Mutating a nanobody against a putative quinol monooxygenase

The target is a putative quinol monooxygenase from Solirubrobacterales, and the chain used here may be one domain of the protein. The site is a largely nonpolar surface where helices, a loop and a strand meet. The binder is a nanobody of 114 residues. All structures and changes in binding described here are a computational model's predictions, not observations.

Target sequence: MTPSAQVVVTAIVNVKPEARDEALAALTTGIEGTHGEEGCIAYALHEDTNQPARFVIVEKWATQAALEAHGQADHLKAMFAVVGPLLTEPPTIVFTQPLPVGDEDKSTI

Starting nanobody: QVQLVESGGGLVQAGGSLRLSCAASGSIRGIVIEGWYRQAPGKQRELVAAILFFGILMYADSVKGRFTLSRDNAKNTVYLQMNSLKPEDTAVYYCNVKDGKEYWGQGTQVTVSS

Modelled complex:
């Protein structure tokens, strides 16, 4: 049996600086919904310390199917309806698989 | 693999209109962002408009209210309707698709004379 591999995603969301707080509120609501999704192991919001309103979301999903279901979620759609007009550029989304090298306790997230 | 073919560019007087088309062929996978970028001589390529996830539309501030992005799913084609054109809109316009990979068309010239 070959179970689906976990998927780690990094998303970069660049928001107009003047819209930071509006975007953050919408992101917060969308993320709260995302934390309730089956297969969401982690979905963690970060902000670039040198560039306000440049957000980074680090995600971990139990399976590819869980990630795909997330891509259809109503709370994600609602979040992007608010955040989309506030962006300076389209989001950057990087889909990754773990490459656990070095210390086992420090090489996965 | 996706191939993108832009059309609809040309020469137009200020205040005029053009409609750009981007026809996509080949396989598109997963979550897709589709859009238009432009580059004037000596300048960096800049976003003009994009269709984000769930069909959410995004426009650069400089084109809001003048440009309209739409999609014909049956033709697998994205349109950029450009109204009230200004000389500052003069650039090569590039179609772009992101589906995990990134694809660019060869570009179509738009020239707006004053």
């Amino acid at each position: 049996m070959t179970p689906s591999a976990q998927v780690v995603v990094t998303a970069i969301v660049n928001v107009k600086p003047e819209a930071r707080d509006e975007a953050l509120a919408a992101l917060t609501t969308g993320i709260e919904g995302t934390h309730g999704e089956e297969g969401c192991i982690a979905y963690a919001l970060h902000e670039d310390t040198n560039q306000p309103a440049r957000f980074v979301i680090v995600e971990k999903w139990a399976t590819q199917a869980a990630l795909e279901a997330h891509g259809q979620a109503d709370h994600l759609k609602a979040m992007f309806a608010v955040v989309g007009p506030l962006l300076t550029e389209p989001p950057t989304i990087v889909f990754t698989q773990p490459l656990p090298v070095g210390d086992e306790d420090k090489s996965t997230i | 693999q996706v191939q993108l073919v832009e059309s609809g560019g040309g020469l137009v007087q200020a205040g005029g209109s053009l409609r750009l088309s981007c026809a996509a062929s080949g396989s598109i996978r997963g979550i897709v962002i589709e859009g238009w970028y432009r580059q004037a001589p000596g300048k960096q390529r800049e976003l003009v408009a994009a269709i984000l996830f769930f069909g959410i539309l995004m426009y650069a501030d400089s084109v809001k209210g003048r440009f309209t992005l739409s999609r014909d799913n049956a033709k697998n084609t994205v349109y950029l309707q450009m109204n009230s054109l200004k000389p500052e809109d003069t650039a090569v316009y590039y179609c772009n698709v992101k589906d995990g990979k990134e694809y660019w068309g060869q570009g179509t010239q738009v020239t707006v004379s004053s």

Numbering runs sequentially along each chain and follows no antibody scheme. At the start, the binder's CDR2 makes most of the contacts: Phe53, Phe54 and Ile56 gather around the target's Phe80, while Leu52 and Met58 lie against its Pro90, joined by Ile33 of CDR1 and the framework's Leu47. Each candidate is made by mutating the running best, initially this nanobody, and is compared with it.

The first candidate, F53L+D99A+G100L, is predicted to bind far better. In CDR3, Leu100 reaches the target's Gln64 and Phe95 where glycine had no steady contact, and Ala99 grazes Phe95. The smaller Leu53 keeps the target's Phe80 but gives up Ile93. Elsewhere, the binder's Val32 settles onto Ile93 and Phe95, and its Arg29 forms a salt bridge with the target's Glu68. Covering more of the nonpolar strand plausibly helps, though no mutation can be credited alone. All three carry forward in the new running best.

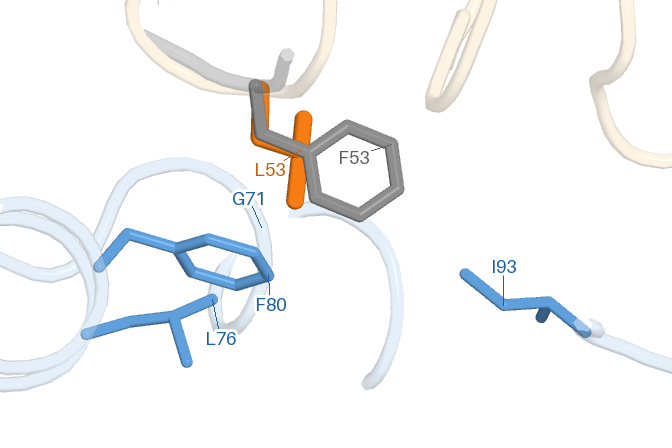
F53L, with the old side chain in gray, the new one in orange and the target's Gly71, Leu76, Phe80 and Ile93 in blue. In every panel, a dashed line is a polar contact in that particular model; some don't hold up in repeat predictions, and the text doesn't count them.

R29F+F54Y is predicted to bind far worse. Phe29 in CDR1 cannot form arginine's salt bridge to the target's Glu68 and finds no steady partner. Tyr54 keeps phenylalanine's contacts with the target's Leu76, Lys77 and Phe80 and adds a hydrogen bond to the Gly71 backbone. That bond apparently does not make up for the losses, which include one from the binder's Lys98 to the target's Ile93 backbone.

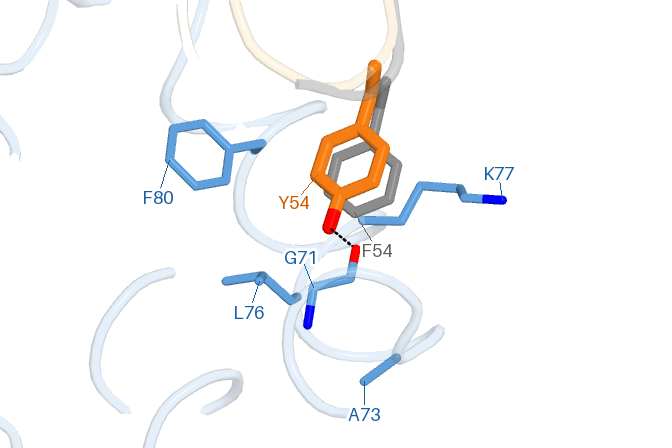
F54Y near the target's Gly71, Leu76, Lys77 and Phe80.

With M58G+K98L+L100V, predicted binding is far worse, and the model cannot place the nanobody with confidence. In the running best, Met58 spans the target's Leu87, Glu89 and Pro90, while Lys98 and Leu100 both rest on its Phe95. Glycine removes the first side chain and valine shortens the last, so both ends of the interface may suffer.

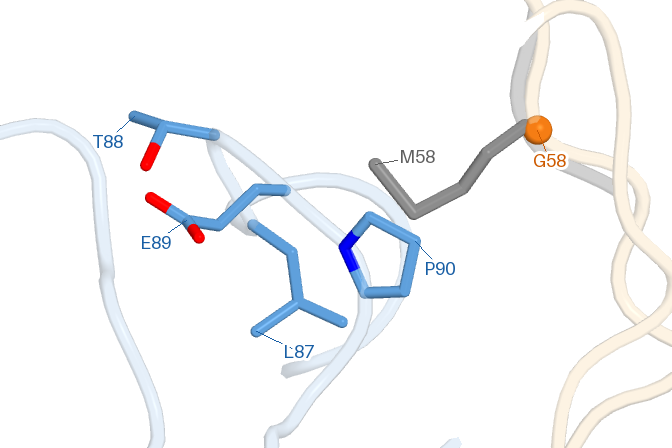
M58G laid onto the earlier design's pose, with the target's Leu87, Thr88, Glu89 and Pro90.

The candidate R29S+K98N is predicted to bind worse. Ser29 loses the salt bridge to the target's Glu68. Asn98 only brushes the target's Ile93, whereas lysine bonded to that backbone and lay against Phe95. Both replacements are polar, but they probably lack the reach of the originals, and serine lacks the charge to pair with glutamate.

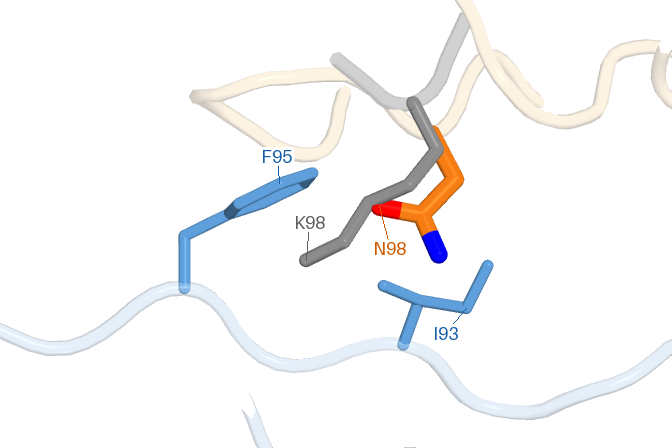
K98N beside the target's Ile93 and Phe95.

V32W+F54T is predicted to bind far worse. Trp32 keeps valine's contacts with the target's Ile93 and Phe95 and extends to Pro91, but the small Thr54 no longer reaches its Leu76. The binder's Ile56 also leaves Phe80, and Lys98 loses its backbone hydrogen bond. The added bulk on the strand seems not to compensate for thinner coverage of the helix.

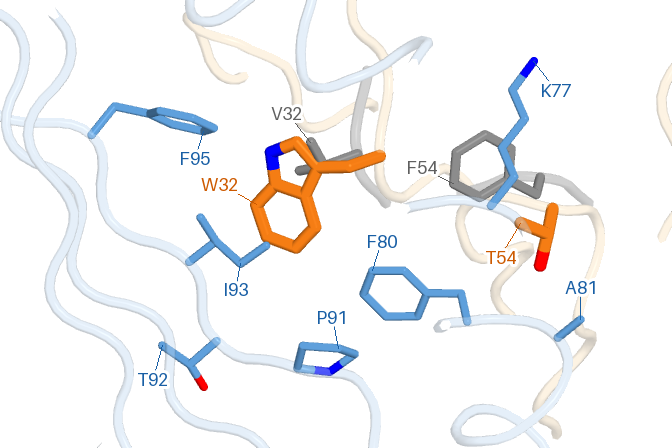
V32W+F54T with the target's Lys77, Phe80, Pro91, Ile93 and Phe95.

Next comes I33L+L52R+F54L, which is predicted to bind far worse and yields no reliable pose. Before, Ile33 touched the target's Pro91, Leu52 covered Pro90 and Pro91, and Phe54 lay on the helix. A charge against the prolines and the loss of an aromatic ring are both plausible costs, but they cannot be separated here.

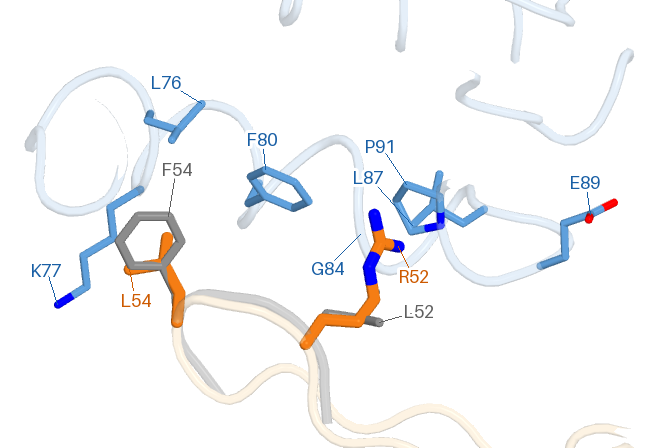
L52R+F54L laid onto the earlier design's pose, with the target's Leu76, Lys77, Phe80, Leu87 and Pro91.

For F54D+K98Y the prediction is far worse binding. Tyr98 preserves lysine's hydrogen bond to the target's Ile93 backbone and its contact with Phe95, and also packs against Ile93. Asp54, however, holds none of phenylalanine's contacts. Although the target's Lys77 offers an opposite charge, no salt bridge appears, which suggests that this spot rewards nonpolar surface more than charge.

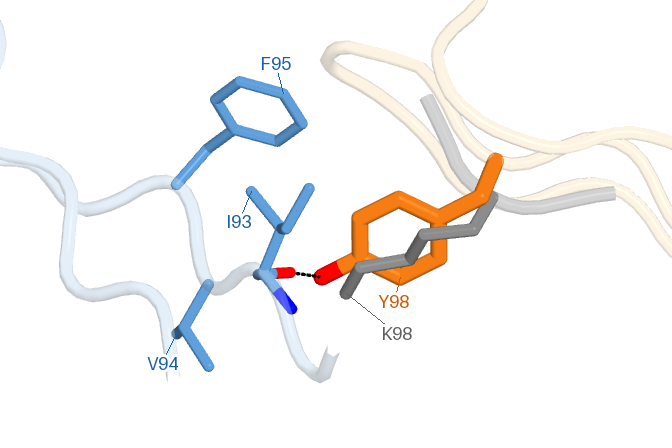
K98Y beside the target's Ile93, Val94 and Phe95.

L52P+L53I is predicted to bind far worse, with no dependable placement on the target. The two leucines had covered the target's Pro90, Pro91 and Phe80. Proline restricts the backbone and isoleucine branches close to it, so the pair may distort CDR2 even though both are nonpolar.

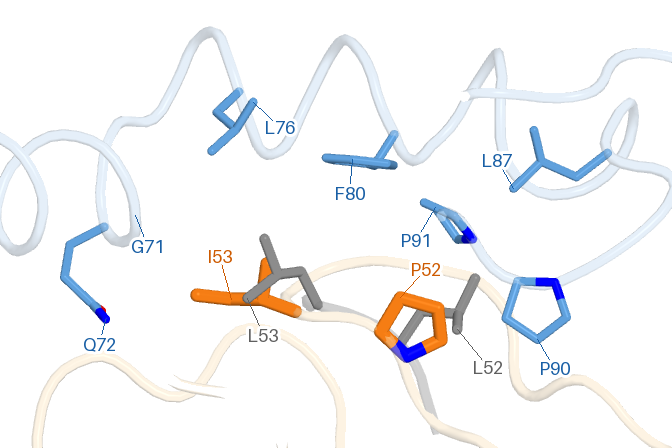
L52P+L53I with the target's Leu76, Phe80, Pro90 and Pro91.

V32T+L53P+I56Y is predicted to bind worse. Thr32, about the size of valine but more polar, loses the target's Ile93 and Phe95, and the binder's Lys98 loses its hydrogen bond to the strand. Pro53 still touches the target's Phe80. Tyr56 keeps Gly84 and trades Phe80 for Pro85. The loosened hold on the strand is one likely cost.

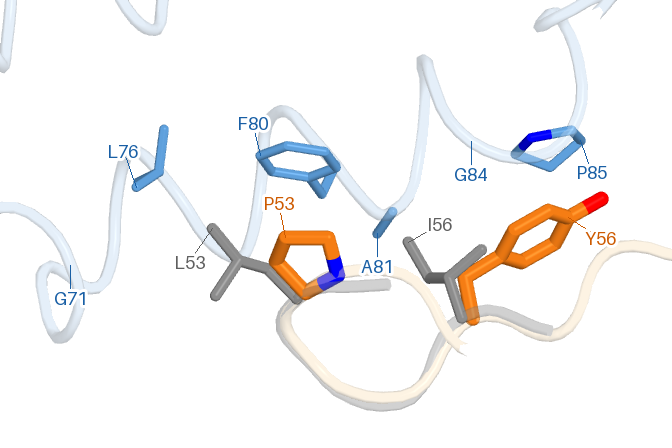
L53P+I56Y with the target's Leu76, Phe80, Gly84 and Pro85.

The pair L52F+F54N gives far worse predicted binding. Phe52 leaves the target's Pro90, keeps Pro91 and reaches Phe80 and Ile93. Asn54 abandons Leu76, Lys77 and Phe80 for a faint contact with the target's Gln72. A larger ring at position 52 does not appear to replace the one removed at 54.

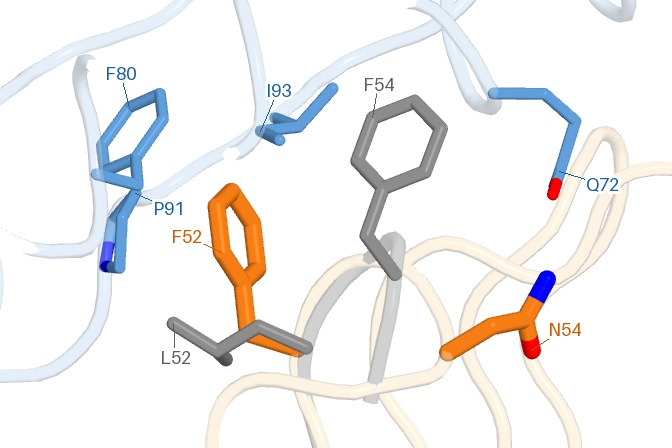
L52F+F54N, with the old binder laid onto the new pose, near the target's Gln72, Phe80, Pro91 and Ile93.

L52E+L100I is predicted to bind far worse, and its pose is uncertain. Glutamate puts a negative charge where leucine covered the target's Pro90 and Pro91, which offer no countercharge. Isoleucine is a milder change to the residue that met the target's Gln64 and Phe95, but its share of the result is unknown.

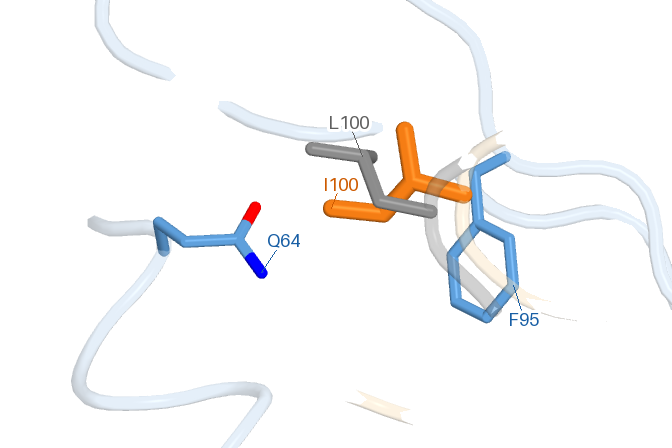
L100I with the target's Gln64 and Phe95.

I56Y+A99S is predicted to bind worse. Tyr56 again touches the target's Gly84 and Pro85 while leaving Phe80, and Ser99 grazes Phe95 much as alanine did. The binder's Ile31 gains the target's Gly71, but its Val32 comes away from Ile93 and Phe95. That loss may matter, though the local contacts do not explain why it happens.

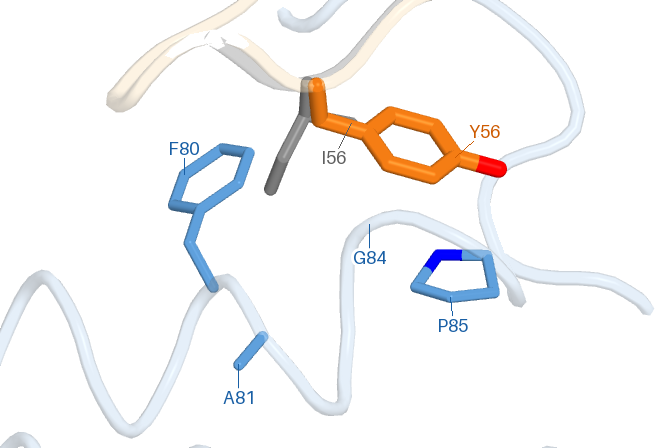
I56Y with the target's Phe80, Ala81, Gly84 and Pro85.

With F54E+L100M, the nanobody is predicted to bind worse. Met100 keeps leucine's contacts with the target's Gln64 and Phe95 and adds Leu67. Glu54 leaves phenylalanine's place on the helix and only skims the target's Gln72. Like aspartate, it forms no salt bridge with Lys77, and the uncovered helix is the likelier cost. The running best is still the first candidate.

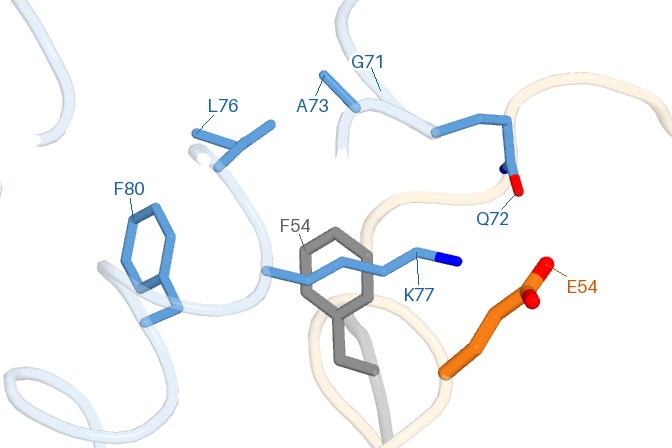
F54E near the target's Gln72, Leu76, Lys77 and Phe80.

I33Q+I56Y is predicted to bind better. This time Tyr56 keeps the target's Phe80 and Gly84, adds Pro85 and forms a hydrogen bond to the Gly84 backbone. Gln33 touches the target's Pro90 where isoleucine touched Pro91, and the binder's Leu52 exchanges Pro91 for Phe80. Lys98 loses its backbone hydrogen bond, so that bond seems dispensable. Tyrosine at 56 also appeared in two losing candidates, without the bond to Gly84, which suggests that its value depends on the accompanying mutations. Both mutations join the running best.

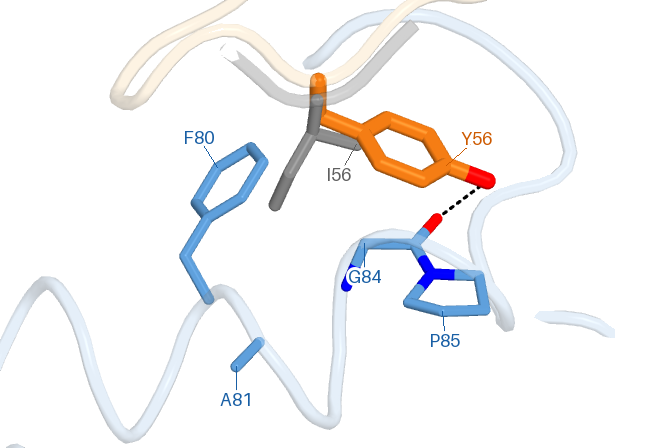
I56Y beside the target's Phe80, Ala81, Gly84 and Pro85.

R29H+A50S+Y56W is predicted to bind worse. His29, shorter than arginine and mostly uncharged, keeps only a weak contact with the target's Glu68. Trp56 covers the same residues as tyrosine but lacks the hydroxyl and loses the bond to Gly84. Ser50 brushes the target's Pro90, which alanine did not, while the binder's Gln33 leaves it. The two lost polar interactions offer a reasonable explanation.

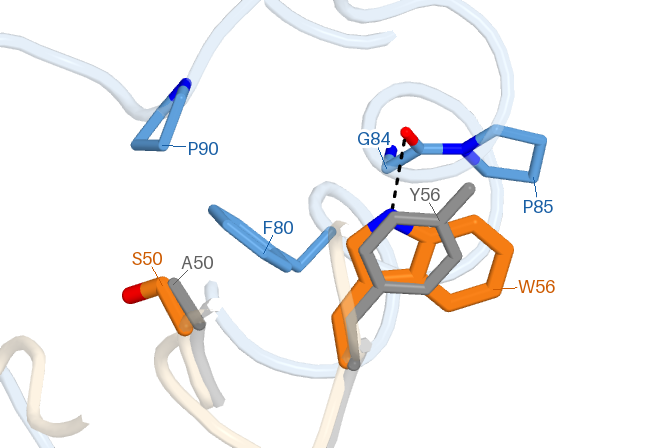
A50S+Y56W with the target's Phe80, Gly84, Pro85 and Pro90.

The candidate G30L+L53M is predicted to bind better. Gly30 in CDR1 had no steady contact, whereas Leu30 lies against the target's Leu67, Glu68 and Phe95, bridging helix and strand. Leu53 had only light contact with the target's Leu76 and Phe80, and the longer, flexible Met53 packs against Gly71 and Phe80. Both appear to fill unused space, though their contributions are not isolated. This becomes the running best.

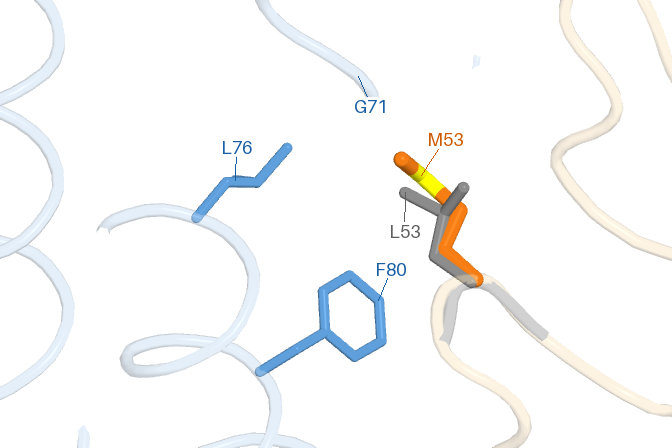
L53M with the target's Gly71, Leu76 and Phe80.

L52G+F54Y+Y56R is predicted to bind far worse, and no confident complex emerges. Glycine removes the side chain that joined the target's Phe80 and Pro90, and arginine replaces the ring that lay on Gly84 and Pro85. Tyr54 kept its helix contacts in an earlier candidate, so the other two mutations may be the more disruptive.

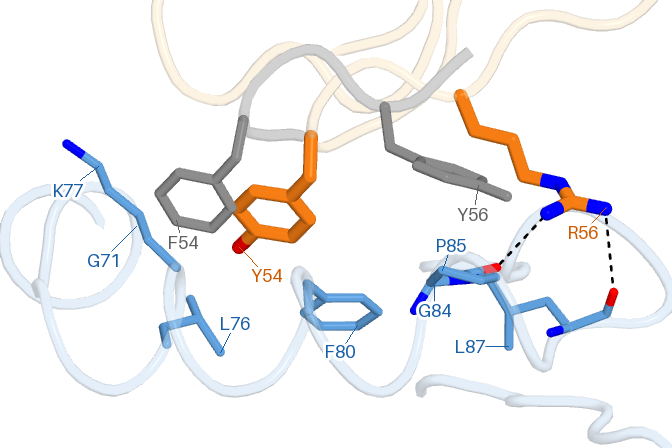
F54Y+Y56R with the target's Leu76, Lys77, Phe80, Gly84 and Pro85.

Predicted binding is far worse for Y56Q+M58L. Gln56 forms a hydrogen bond to the target's Phe80 backbone but gives up tyrosine's bond to Gly84 and its packing on Gly84 and Pro85. Leu58 retains only the target's Pro90, losing Leu87 and Glu89, and the binder's Met53 leaves Gly71. A backbone hydrogen bond alone seems a poor substitute for the lost packing.

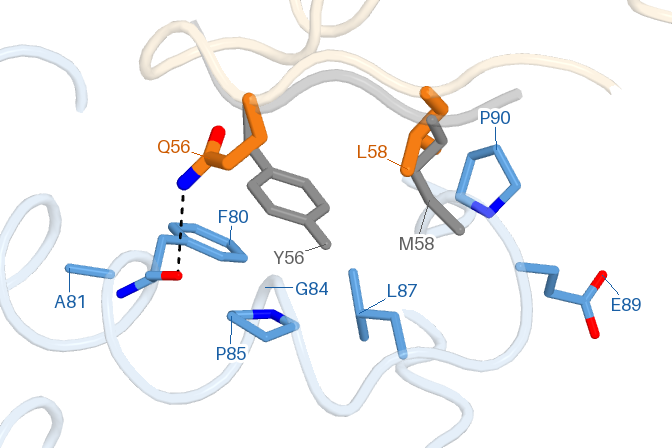
Y56Q+M58L with the target's Phe80, Gly84, Pro85, Leu87, Glu89 and Pro90.

L52R+L100V is predicted to bind far worse. Arg52 keeps the target's Pro90 and bonds to the Pro91 backbone but loses Phe80, while Val100 adds the target's Gln64 and Leu67 to Phe95. The pose shifts: the binder's Arg29 still touches Glu68 but without a salt bridge, and its Gln33 and Leu47 come off Pro90. Accommodating a long, charged residue at the center may displace the surrounding contacts.

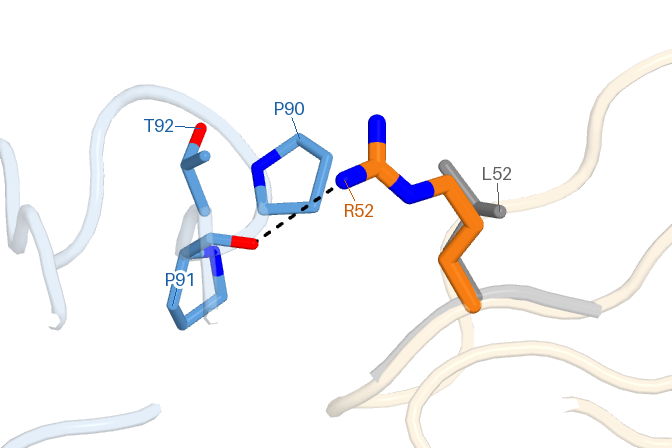
L52R, with the old binder laid onto the new pose, near the target's Pro90, Pro91 and Thr92.

The overall best is the candidate that added G30L+L53M. It differs from the starting nanobody by G30L+I33Q+F53M+I56Y+D99A+G100L, has a confidently modelled interface and is predicted to bind far better than the start.

Final nanobody: QVQLVESGGGLVQAGGSLRLSCAASGSIRLIVQEGWYRQAPGKQRELVAAILMFGYLMYADSVKGRFTLSRDNAKNTVYLQMNSLKPEDTAVYYCNVKALKEYWGQGTQVTVSS

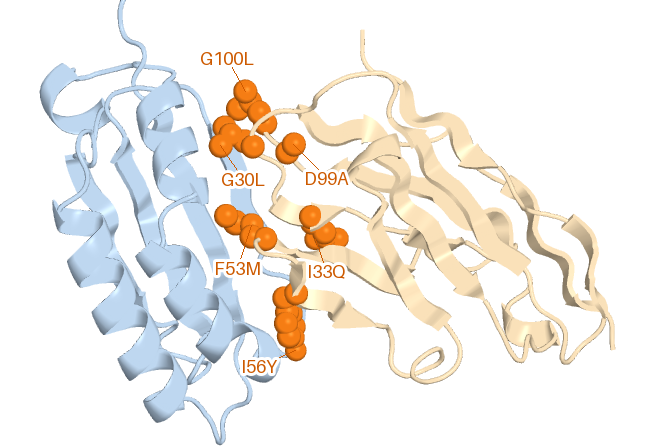
The whole final complex, with the target in pale blue, the binder in pale orange and side chains that differ from the start as orange spheres.

The predictions favor broad nonpolar coverage of the target's Phe80, Pro90 and Phe95, although every candidate combines mutations, so preferences at single positions remain inferences. In the binder's CDR2, they favor leucine at 52 between Phe80 and Pro90, methionine at 53 against Gly71 and Phe80, phenylalanine at 54 on Leu76, Lys77 and Phe80, and methionine at 58 along the loop from Leu87 to Pro90. The binder's Gln33 and Leu47 also meet Pro90. On the strand side, they favor aliphatic residues at binder positions 30, 32 and 100, all touching the target's Phe95.

Two polar interactions accompany this packing: the binder's Arg29 pairs with the target's Glu68, and its Tyr56, in the setting that includes Gln33, bonds to the Gly84 backbone. The predictions argue against charged or small polar residues at binder position 54, charge at 52, shortening Met58 and giving up the salt bridge. Every candidate that replaces Arg29, Val32, Leu52, Phe54 or Met58 is predicted to bind worse, even when it gains contacts elsewhere. What the predictions favor is keeping those residues and filling the unused space beside them.